Designing a nanobody against an EthD family reductase

The target was an EthD family reductase from Sphingobium sp. The site considered here combined a helical surface, neighbouring strands and a few loop residues.

Target sequence: MMLKIMSMLKRNDDMTLDEFRKWAQLRHPRIAAEIPGLVAYKVNVCLTDDPARPYDAVNELWFESDAARVHGFAAKAGRDAAADVAAHCRTRTHLLVAELEVIRGPR

Starting nanobody (VHH) sequence: EVQLVESGGGLVQTGDSLRLSCAASGSTFDVLLWAWFRQAPGKQRELVARVAGSGATDYADFAKVRFTISRDTAKQTVYLQMSSLRPEDTAVYYCAVMTLSGTYWGQGTQVTVSS

Computed backbone of the complex, before any changes:
Amino acid sequence: MMLKIMSMLKRNDDMTLDEFRKWAQLRHPRIAAEIPGLVAYKVNVCLTDDPARPYDAVNELWFESDAARVHGFAAKAGRDAAADVAAHCRTRTHLLVAELEVIRGPR
Amino acid sequence: EVQLVESGGGLVQTGDSLRLSCAASGSTFDVLLWAWFRQAPGKQRELVARVAGSGATDYADFAKVRFTISRDTAKQTVYLQMSSLRPEDTAVYYCAVMTLSGTYWGQGTQVTVSS
């Protein structure tokens, strides 16, 4: 069963939002895309900078199953991704979610 | 949730050794990595050393020879043994635990190395 994860990130205090966006969009995905069992991955960086907000990005990850998620993060690629996030972000929080489509999306 | 308490920092002289400790409380069964990071004033946070649940370790280049990460699983504690300390090692050292649900940080411990 496919499993969806929300990954919520807040950048380190010494980064600008622009630096964070470049890392999140151009550098980190090369590492995270190698996680075994990851079948879809969307990066959503905030449009505006507000220091009071708890997060700068809320990313979406889909795994083949919960077992695949556990295995994928425990593998070297998953550990490397977690460490790369820790190097750039003071906050990394994952939520496993059940999606309910109330209104069909714009596509 | 995991709570982390670092200890062992302080003021030492060039060439001294120092052992940092990080005690974890709470559930650690889903931990991917234990790690030490450091941050000097005006610099970005950088990885020092990490250890996986398997026991596999990895080190930043500057730490490979002089620093050793280890775990005591019975005490849920991670250590960083630092030797041959230099003024450029001066930083706040942070313990981090990366789990399936998120990353947890200690408050940091200051290490100051005088010449």
């Amino acid at each position: 069963m496919m499993l969806k994860i929300m990954s919520m990130l807040k950048r380190n205090d010494d980064m600008t939002l622009d630096e964070f966006r470049k890392w999140a969009q151009l550098r980190h995905p090369r590492i995270a895309a190698e996680i075994p069992g990851l079948v879809a991955y969307k990066v959503n960086v905030c449009l505006t900078d507000d220091p009071a907000r708890p997060y700068d990005a809320v990313n979406e990850l889909w795994f083949e199953s919960d077992a695949a998620r556990v295995h994928g993060f425990a593998a070297k690629a998953g550990r490397d991704a977690a460490a790369d996030v820790a190097a750039h972000c003071r906050t990394r929080t994952h939520l496993l979610v059940a999606e309910l489509e109330v209104i069909r999306g714009p596509r | 949730e995991v709570q982390l308490v670092e200890s062992g920092g302080g003021l030492v002289q060039t060439g001294d050794s120092l052992r940092l400790s990080c005690a974890a409380s709470g559930s650690t069964f889903d931990v991917l990595l234990w790690a030490w990071f450091r941050q000097a004033p005006g610099k970005q946070r950088e990885l020092v050393a990490r250890v996986a649940g398997s026991g596999a370790t990895d080190y930043a280049d500057f730490a490979k020879v002089r620093f050793t990460i280890s775990r005591d699983t019975a005490k849920q504690t991670v250590y960083l043994q630092m030797s041959s300390l230099r003024p450029e090692d001066t930083a706040v050292y942070y313990c981090a635990v990366m789990t399936l649900s998120g990353t947890y940080w200690g408050q940091g411990t200051q290490v100051t190395v005088s010449s």

All structures and effects on binding were computed, not measured. Numbering runs sequentially along each chain, without an antibody scheme. Each mutant was built from and compared with the reference, the best design up to that point. The first reference was the starting nanobody, which could not be placed reliably on the target.

The first mutant combined p.Leu32Val in the binding loop CDR1 with p.Leu100Phe in CDR3. Neither leucine had assignable contacts. The pair was predicted to be damaging. The binding position remained uncertain, so no contact could explain the decline.

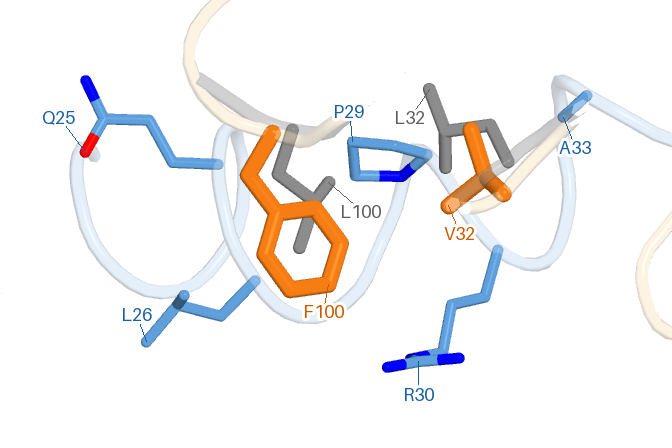
The p.Leu32Val and p.Leu100Phe substitutions near target Gln25, Leu26 and Arg30, with the old binder overlaid on the new pose, old side chains gray, new ones orange and target residues blue. Dashes in these pictures mark polar contacts in a single prediction; a bond that most other predictions lack is treated as absent in the text.

Next, p.Leu100Tyr replaced the same CDR3 leucine with an aromatic ring bearing a hydroxyl. This mutant was a poorer predicted binder. Tyrosine alone did not settle the nanobody on the target.

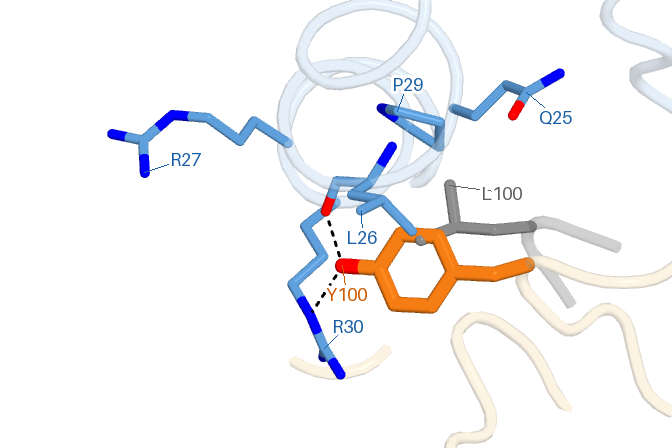
The p.Leu100Tyr substitution near target Gln25, Arg27 and Arg30, with the old binder overlaid on the new pose.

With p.Leu100Asp, that leucine gave way to a short, negatively charged side chain. The substitution was predicted to be damaging, and again there was no dependable interface to interpret.

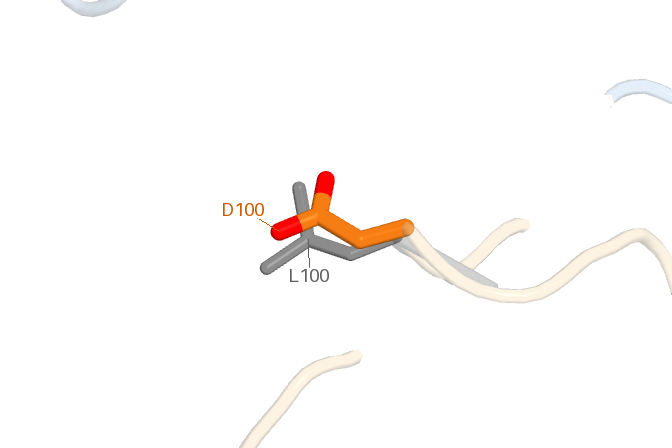
The p.Leu100Asp substitution, with the old binder overlaid on the new pose and no target residue near enough to draw.

Another mutant paired p.Leu100Tyr with p.Gly102Ala, both at CDR3 positions without known partners. It was a far better predicted binder and became the reference. Tyr100 lay against target Val70 and Phe73, and its backbone hydrogen-bonded to target His94, while Ala102 only grazed target Arg92. Since tyrosine alone had done poorly, alanine made the difference in this pairing. It is less flexible than glycine and may have steadied the loop in a shape suited to the target's strand.

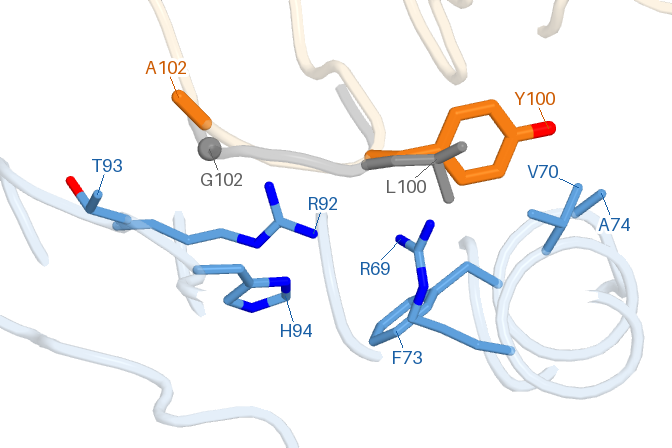
The p.Leu100Tyr and p.Gly102Ala substitutions beside target Val70, Phe73, Arg92 and His94.

Glutamates were then introduced by p.Ala102Glu and p.Thr103Glu. Ala102 had brushed target Arg92, and Thr103 had shared a backbone hydrogen bond with it. The combination was predicted to be severely damaging, and the nanobody lost its defined position. A nearby arginine was evidently not enough to accommodate these long acidic side chains, though either could have been responsible.

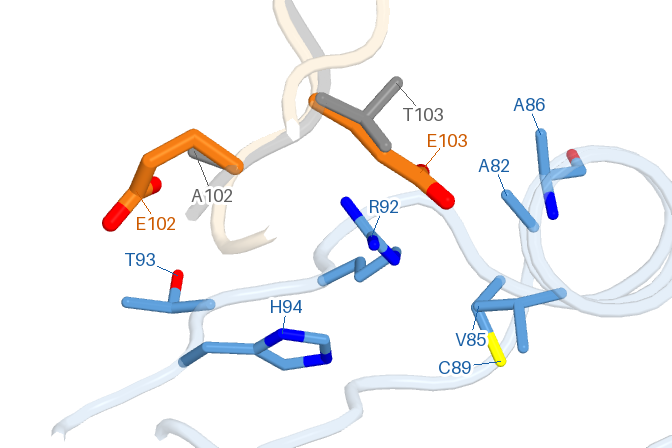
The p.Ala102Glu and p.Thr103Glu substitutions overlaid on the earlier pose, near target Ala86, Arg92 and His94.

The next mutant carried p.Arg50Lys in CDR2 and p.Ala102Met, at the light contact with target Arg92. Arg50 had formed a salt bridge with target Asp80, hydrogen-bonded to the backbone of target Arg79 and touched target Ala83, while sitting near the like charge of target Lys76. The result was a far poorer predicted binder with no reliable placement. Lysine may have failed to reproduce arginine's bonds, or methionine may have crowded CDR3.

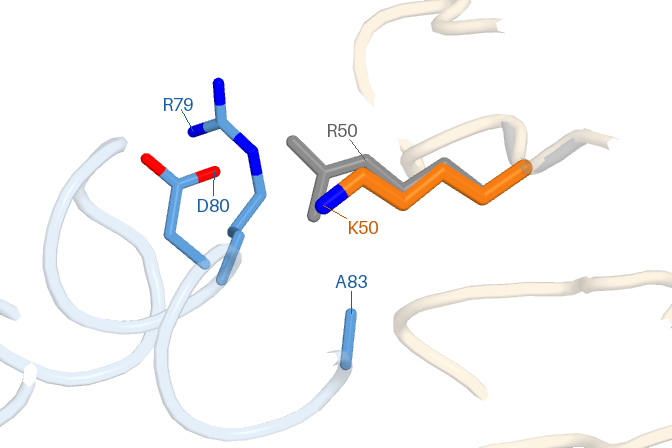
The p.Arg50Lys substitution overlaid on the earlier pose, near target Arg79, Asp80 and Ala83.

Charge changed in two loops with p.Leu33Lys and p.Arg50Asp. Leu33, in CDR1, had rested against target Arg79, and Arg50 had paired with target Asp80. This mutant was predicted to be strongly damaging, leaving no trustworthy interface. Repulsion was a plausible cause, since the old arrangement would have put lysine by an arginine and aspartate by another aspartate.

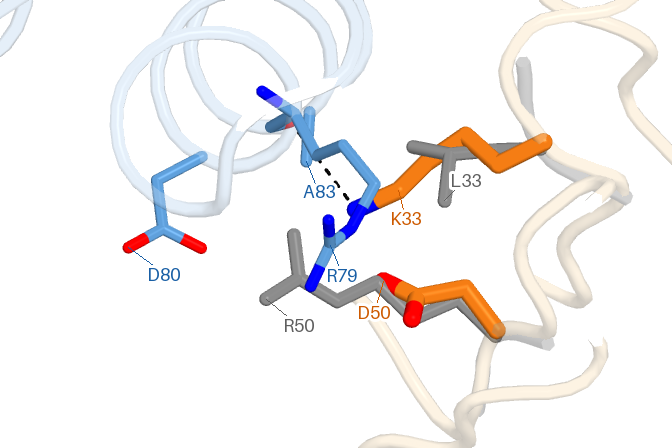
The p.Leu33Lys and p.Arg50Asp substitutions with target Arg79, Asp80 and Ala83.

On its own, p.Ala102Pro altered the alanine at the edge of target Arg92. It gave a much poorer predicted binder whose position was uncertain. Proline restricts the backbone and lacks an amide hydrogen, so it probably disturbed the way CDR3 lay along the target's strand.

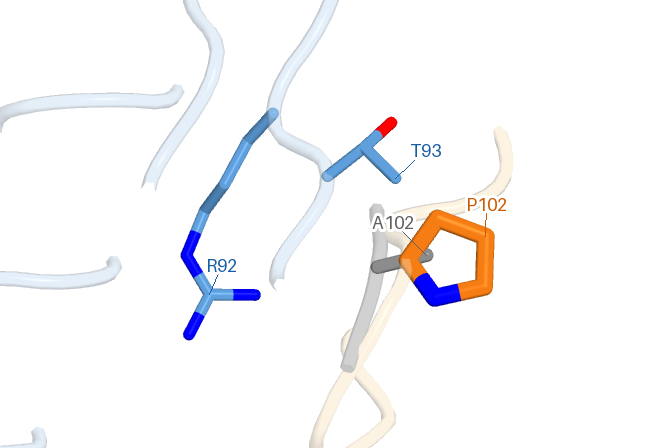
The p.Ala102Pro substitution overlaid on the earlier pose, beside target Arg92 and Thr93.

One position earlier, p.Ser101Asp replaced a serine whose backbone hydrogen-bonded to that of target His94. The substitution was predicted to be advantageous and was carried forward. Asp101 kept the same bond, so direct contacts did not explain the gain. Its negative charge may have suited a neighbourhood that included target Arg69.

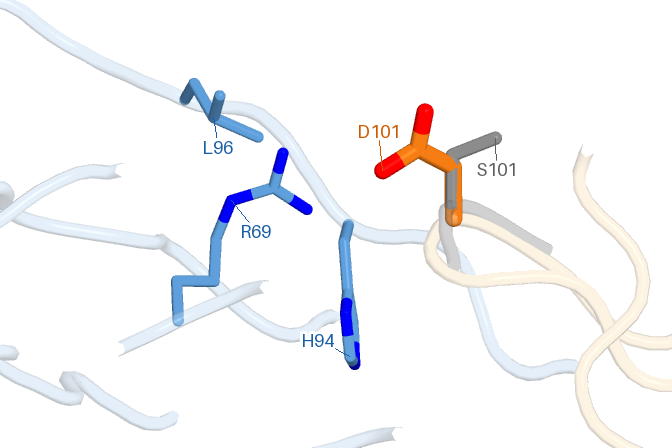
The p.Ser101Asp substitution near target Arg69, His94 and Leu96.

Then came p.Ala52Pro with p.Asp101Tyr. Ala52, in CDR2, had touched target Arg79, and Asp101 had held the backbone bond to target His94. Together they were predicted to be highly damaging, and no clear binding arrangement remained. Proline could have distorted CDR2, or exchanging the acid for a bulky ring could have upset CDR3.

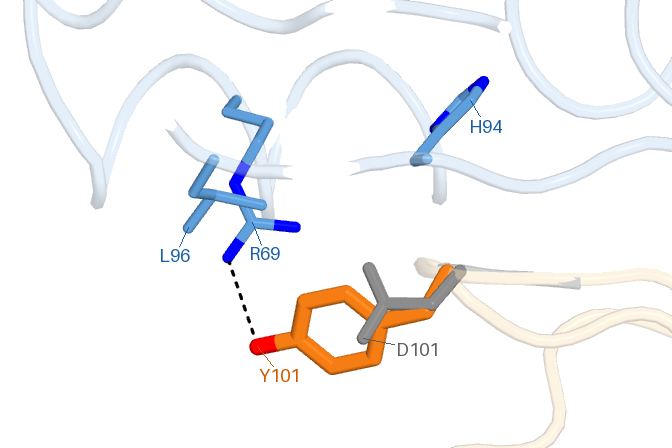
The p.Asp101Tyr substitution with target Arg69, His94 and Leu96.

The p.Tyr100Val substitution shrank the side chain lying against target Val70 and Phe73. It was predicted to be tolerated, with little change, and the reference kept tyrosine. Val100 touched target Arg69 and Phe73, and its backbone bonded to target Arg92 and His94. A smaller hydrophobic residue could apparently do comparable work here.

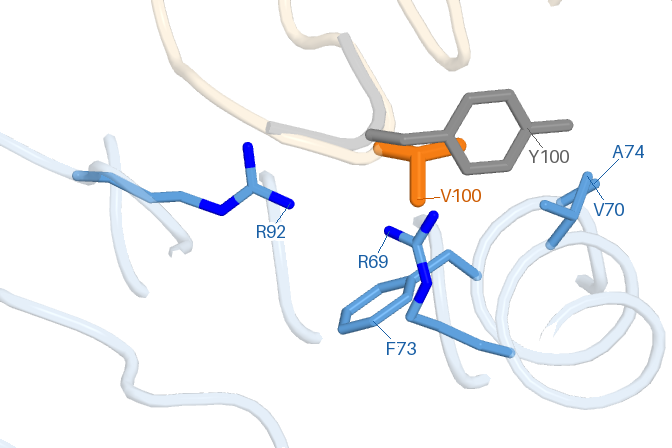
The p.Tyr100Val substitution among target Arg69, Val70, Phe73 and Arg92.

In CDR2, p.Asp58Ser removed a negative charge that sat close to another, target Asp80. The mutant was a far poorer predicted binder and could no longer be placed with confidence. The old contact did not explain this, since relieving repulsion should have helped. Perhaps attraction to target Lys76 and Arg79 mattered more.

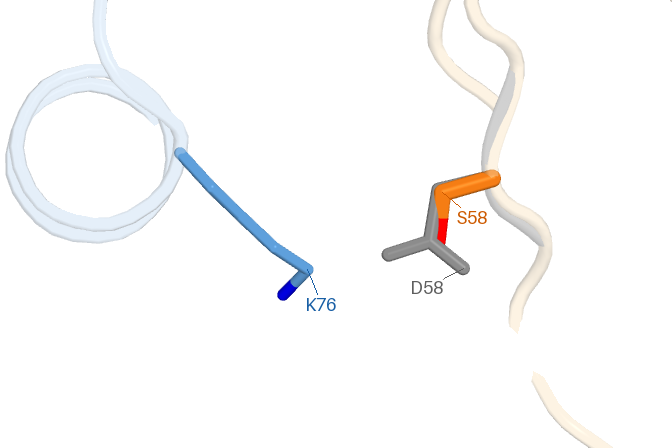
The p.Asp58Ser substitution overlaid on the earlier pose, near target Lys76.

Next, p.Leu33Val shortened the side chain resting on target Arg79, while p.Asp101Arg reversed the charge of the residue bonded to target His94. The pair was predicted to be very damaging, with no well-defined complex. Arginine may have been repelled by target Arg69, although lost packing at binder position 33 could also have contributed.

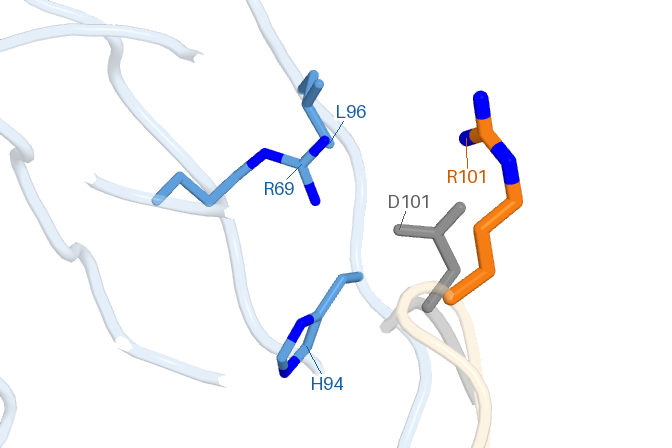
The p.Asp101Arg substitution overlaid on the earlier pose, near target Arg69, His94 and Leu96.

With p.Thr103Asp, a short acid replaced the threonine that had met target Arg92 backbone to backbone. This was a better predicted binder and became the reference. Asp103 lay against Arg92 and formed a salt bridge with it, the likely source of the gain. Elsewhere, binder Arg45 and Tyr100 gained hydrogen bonds to the backbones of target Ala86 and Val70, respectively, while binder Leu32 lost contact with target Ala74.

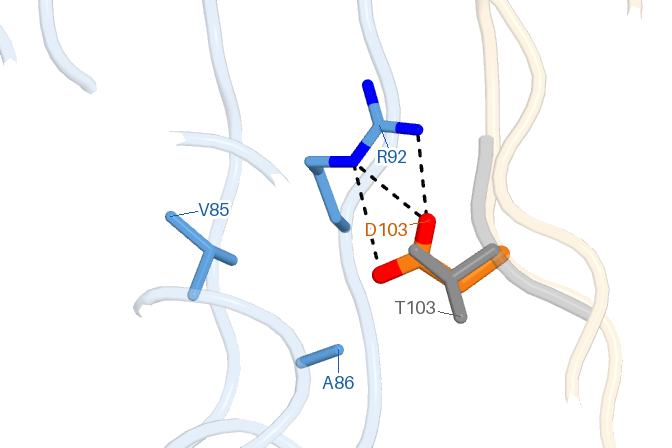
The p.Thr103Asp substitution beside target Val85, Ala86 and Arg92.

The p.Leu33Phe substitution enlarged the CDR1 residue leaning on target Arg79. Predicted to be roughly neutral, it was not kept. Phe33 reached target Ala82 and Ala83 as well as Arg79, and binder Asp58 gained a salt bridge to target Lys76. However, binder Met98 lost target Ala82, and binder Arg50 now pressed against the like-charged Arg79, so gains and losses may have cancelled.

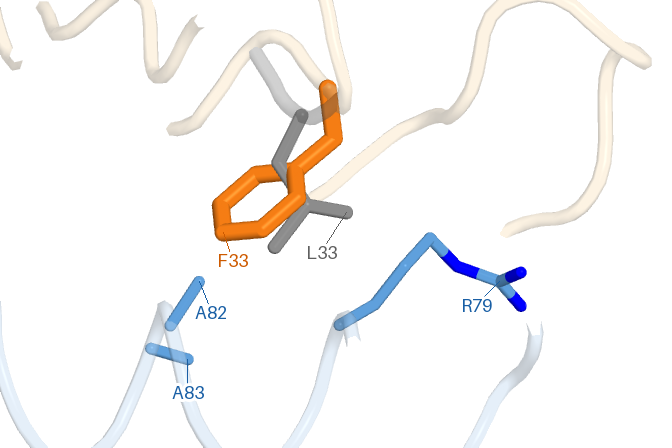
The p.Leu33Phe substitution against target Arg79, Ala82 and Ala83.

Polar groups were removed by p.Arg50Leu and p.Tyr100Phe. Arg50 had bonded to target Asp80 and the Arg79 backbone, close to the positive Lys76. Tyr100 had touched target Val70 and Phe73 and hydrogen-bonded to the Val70 backbone. The combination was predicted to be advantageous, and both substitutions entered the reference.

Phe100 nestled among target Ile5, Arg69, Phe73, His94 and Leu96, retaining backbone bonds to Arg92 and His94. Leu50 made only glancing contact with target Arg79 and Ala83. Binder Asp58 now touched target Lys76 and formed a salt bridge with Arg79, and binder Leu47 met Ala83, while binder Leu32 and Ala52 lost their contacts with Phe73 and Arg79. Losing the hydroxyl may have let the ring settle into a hydrophobic pocket, and losing arginine may have eased repulsion, but neither substitution was tested alone.

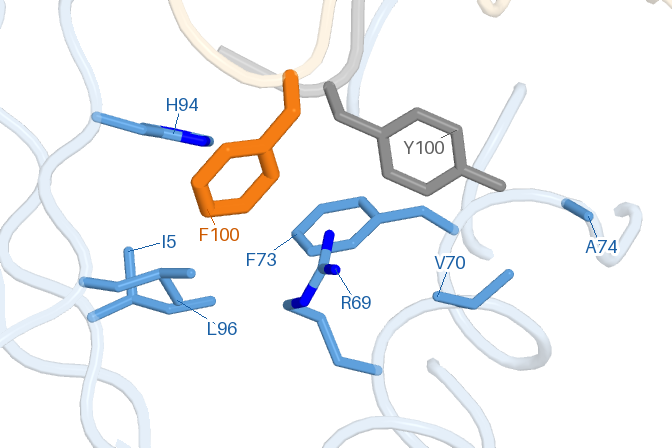
The p.Tyr100Phe substitution among target Ile5, Arg69, Phe73, His94 and Leu96.

The p.Asp103Glu substitution added a methylene group to the acid paired with target Arg92. It produced a far poorer predicted binder. Glu103 still touched Arg92, but the salt bridge was gone, and binder Asp58 exchanged packing against target Lys76 for a salt bridge. The longer side chain probably put its charge in an unsuitable place.

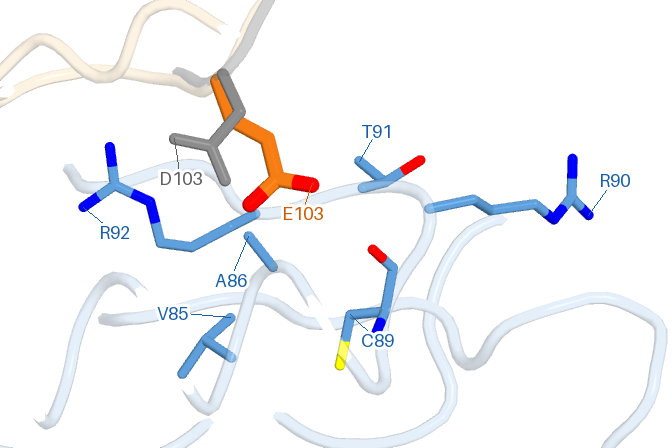
The p.Asp103Glu substitution near target Ala86, Cys89 and Arg92.

The negative charge moved one position with p.Ala102Asp and p.Asp103Gln. Ala102 had bonded through its backbone to target Arg92, the salt-bridge partner of Asp103. The pair was predicted to be tolerated, leaving the reference unchanged. Asp102 kept the backbone bond and added a hydrogen bond to target Thr93. Gln103 touched target Ala86 and Arg92 and bonded to the Cys89 backbone. These contacts may have offset the loss of the salt bridge and of binder Arg45's hydrogen bonds to target Asn12 and Cys89.

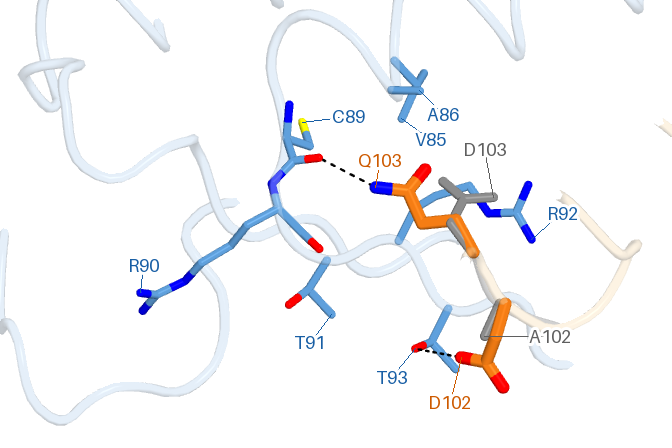
The p.Ala102Asp and p.Asp103Gln substitutions beside target Ala86, Cys89, Arg92 and Thr93.

Another mutant combined p.Phe100Leu, at the ring lodged by target Ile5 and Leu96, with p.Asp103Thr, at the salt bridge to target Arg92. It was predicted to be severely damaging. Leu100 touched target Val70 and Phe73 without reaching Ile5 or Leu96, and Thr103 offered Arg92 only a hydrogen bond. Binder Arg45 and Leu47 also lost contacts. Shallower packing and the missing charge pair probably outweighed new contacts from binder Leu32 to target Phe73 and from binder Asp101 to target Arg69.

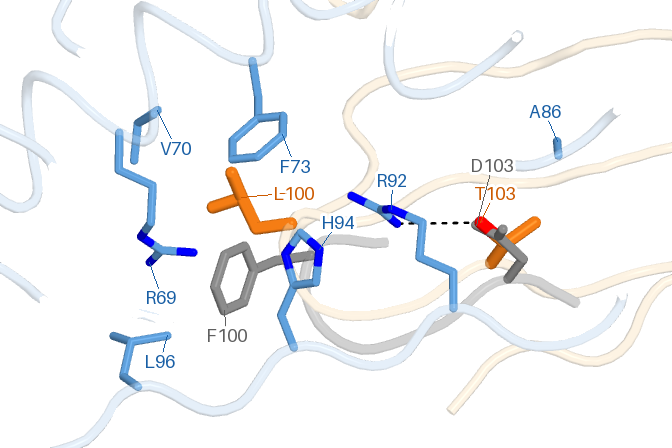
The p.Phe100Leu and p.Asp103Thr substitutions with target Val70, Phe73, Arg92 and His94.

The best design overall carried p.Arg50Leu, p.Leu100Phe, p.Ser101Asp, p.Gly102Ala and p.Thr103Asp. It was a far better predicted binder than the starting nanobody, with a confidently modelled interface.

Final sequence: EVQLVESGGGLVQTGDSLRLSCAASGSTFDVLLWAWFRQAPGKQRELVALVAGSGATDYADFAKVRFTISRDTAKQTVYLQMSSLRPEDTAVYYCAVMTFDADYWGQGTQVTVSS

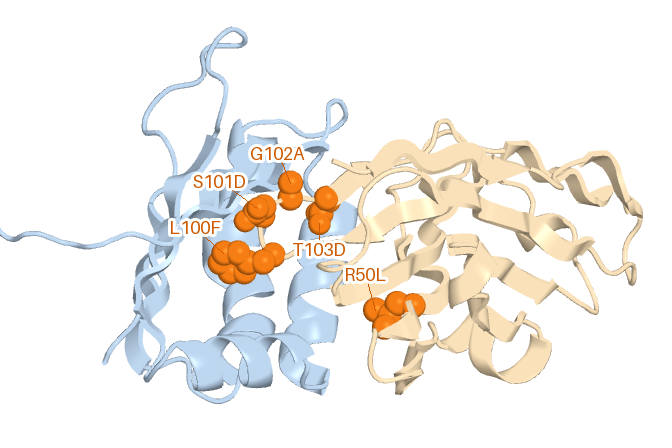
The whole final complex, with the target pale blue, the binder pale orange and side chains that differ from the start as orange spheres.

For this target, the predictions favored a CDR3 whose backbone, from position 99 to 102, hydrogen-bonded to target Arg92 and His94. Position 100 suited a hydrophobic side chain against target Phe73, with phenylalanine making the most extensive contacts. Aspartate was preferred at 101, alanine at 102, and aspartate at 103 to pair with target Arg92, although Asp102 with Gln103 did about as well.

Along the helical surface, they favored leucine or phenylalanine at binder position 33 and aspartate at 58, near target Lys76 and Arg79, with leucine at 50 supported only alongside Phe100. Binder Phe37, Leu47, Met98 and Trp105 covered the target's alanine-rich patch, while binder Gln39 and Arg45 bonded to target Asp14 and Asn12, respectively. Those supporting positions were never varied.

The predictions argued against glycine or proline at binder position 102, glutamate at 103 and serine at 58. Lysine at 33, aspartate at 50 and large residues at 101 or 102 also looked unfavorable, but that evidence came only from paired substitutions.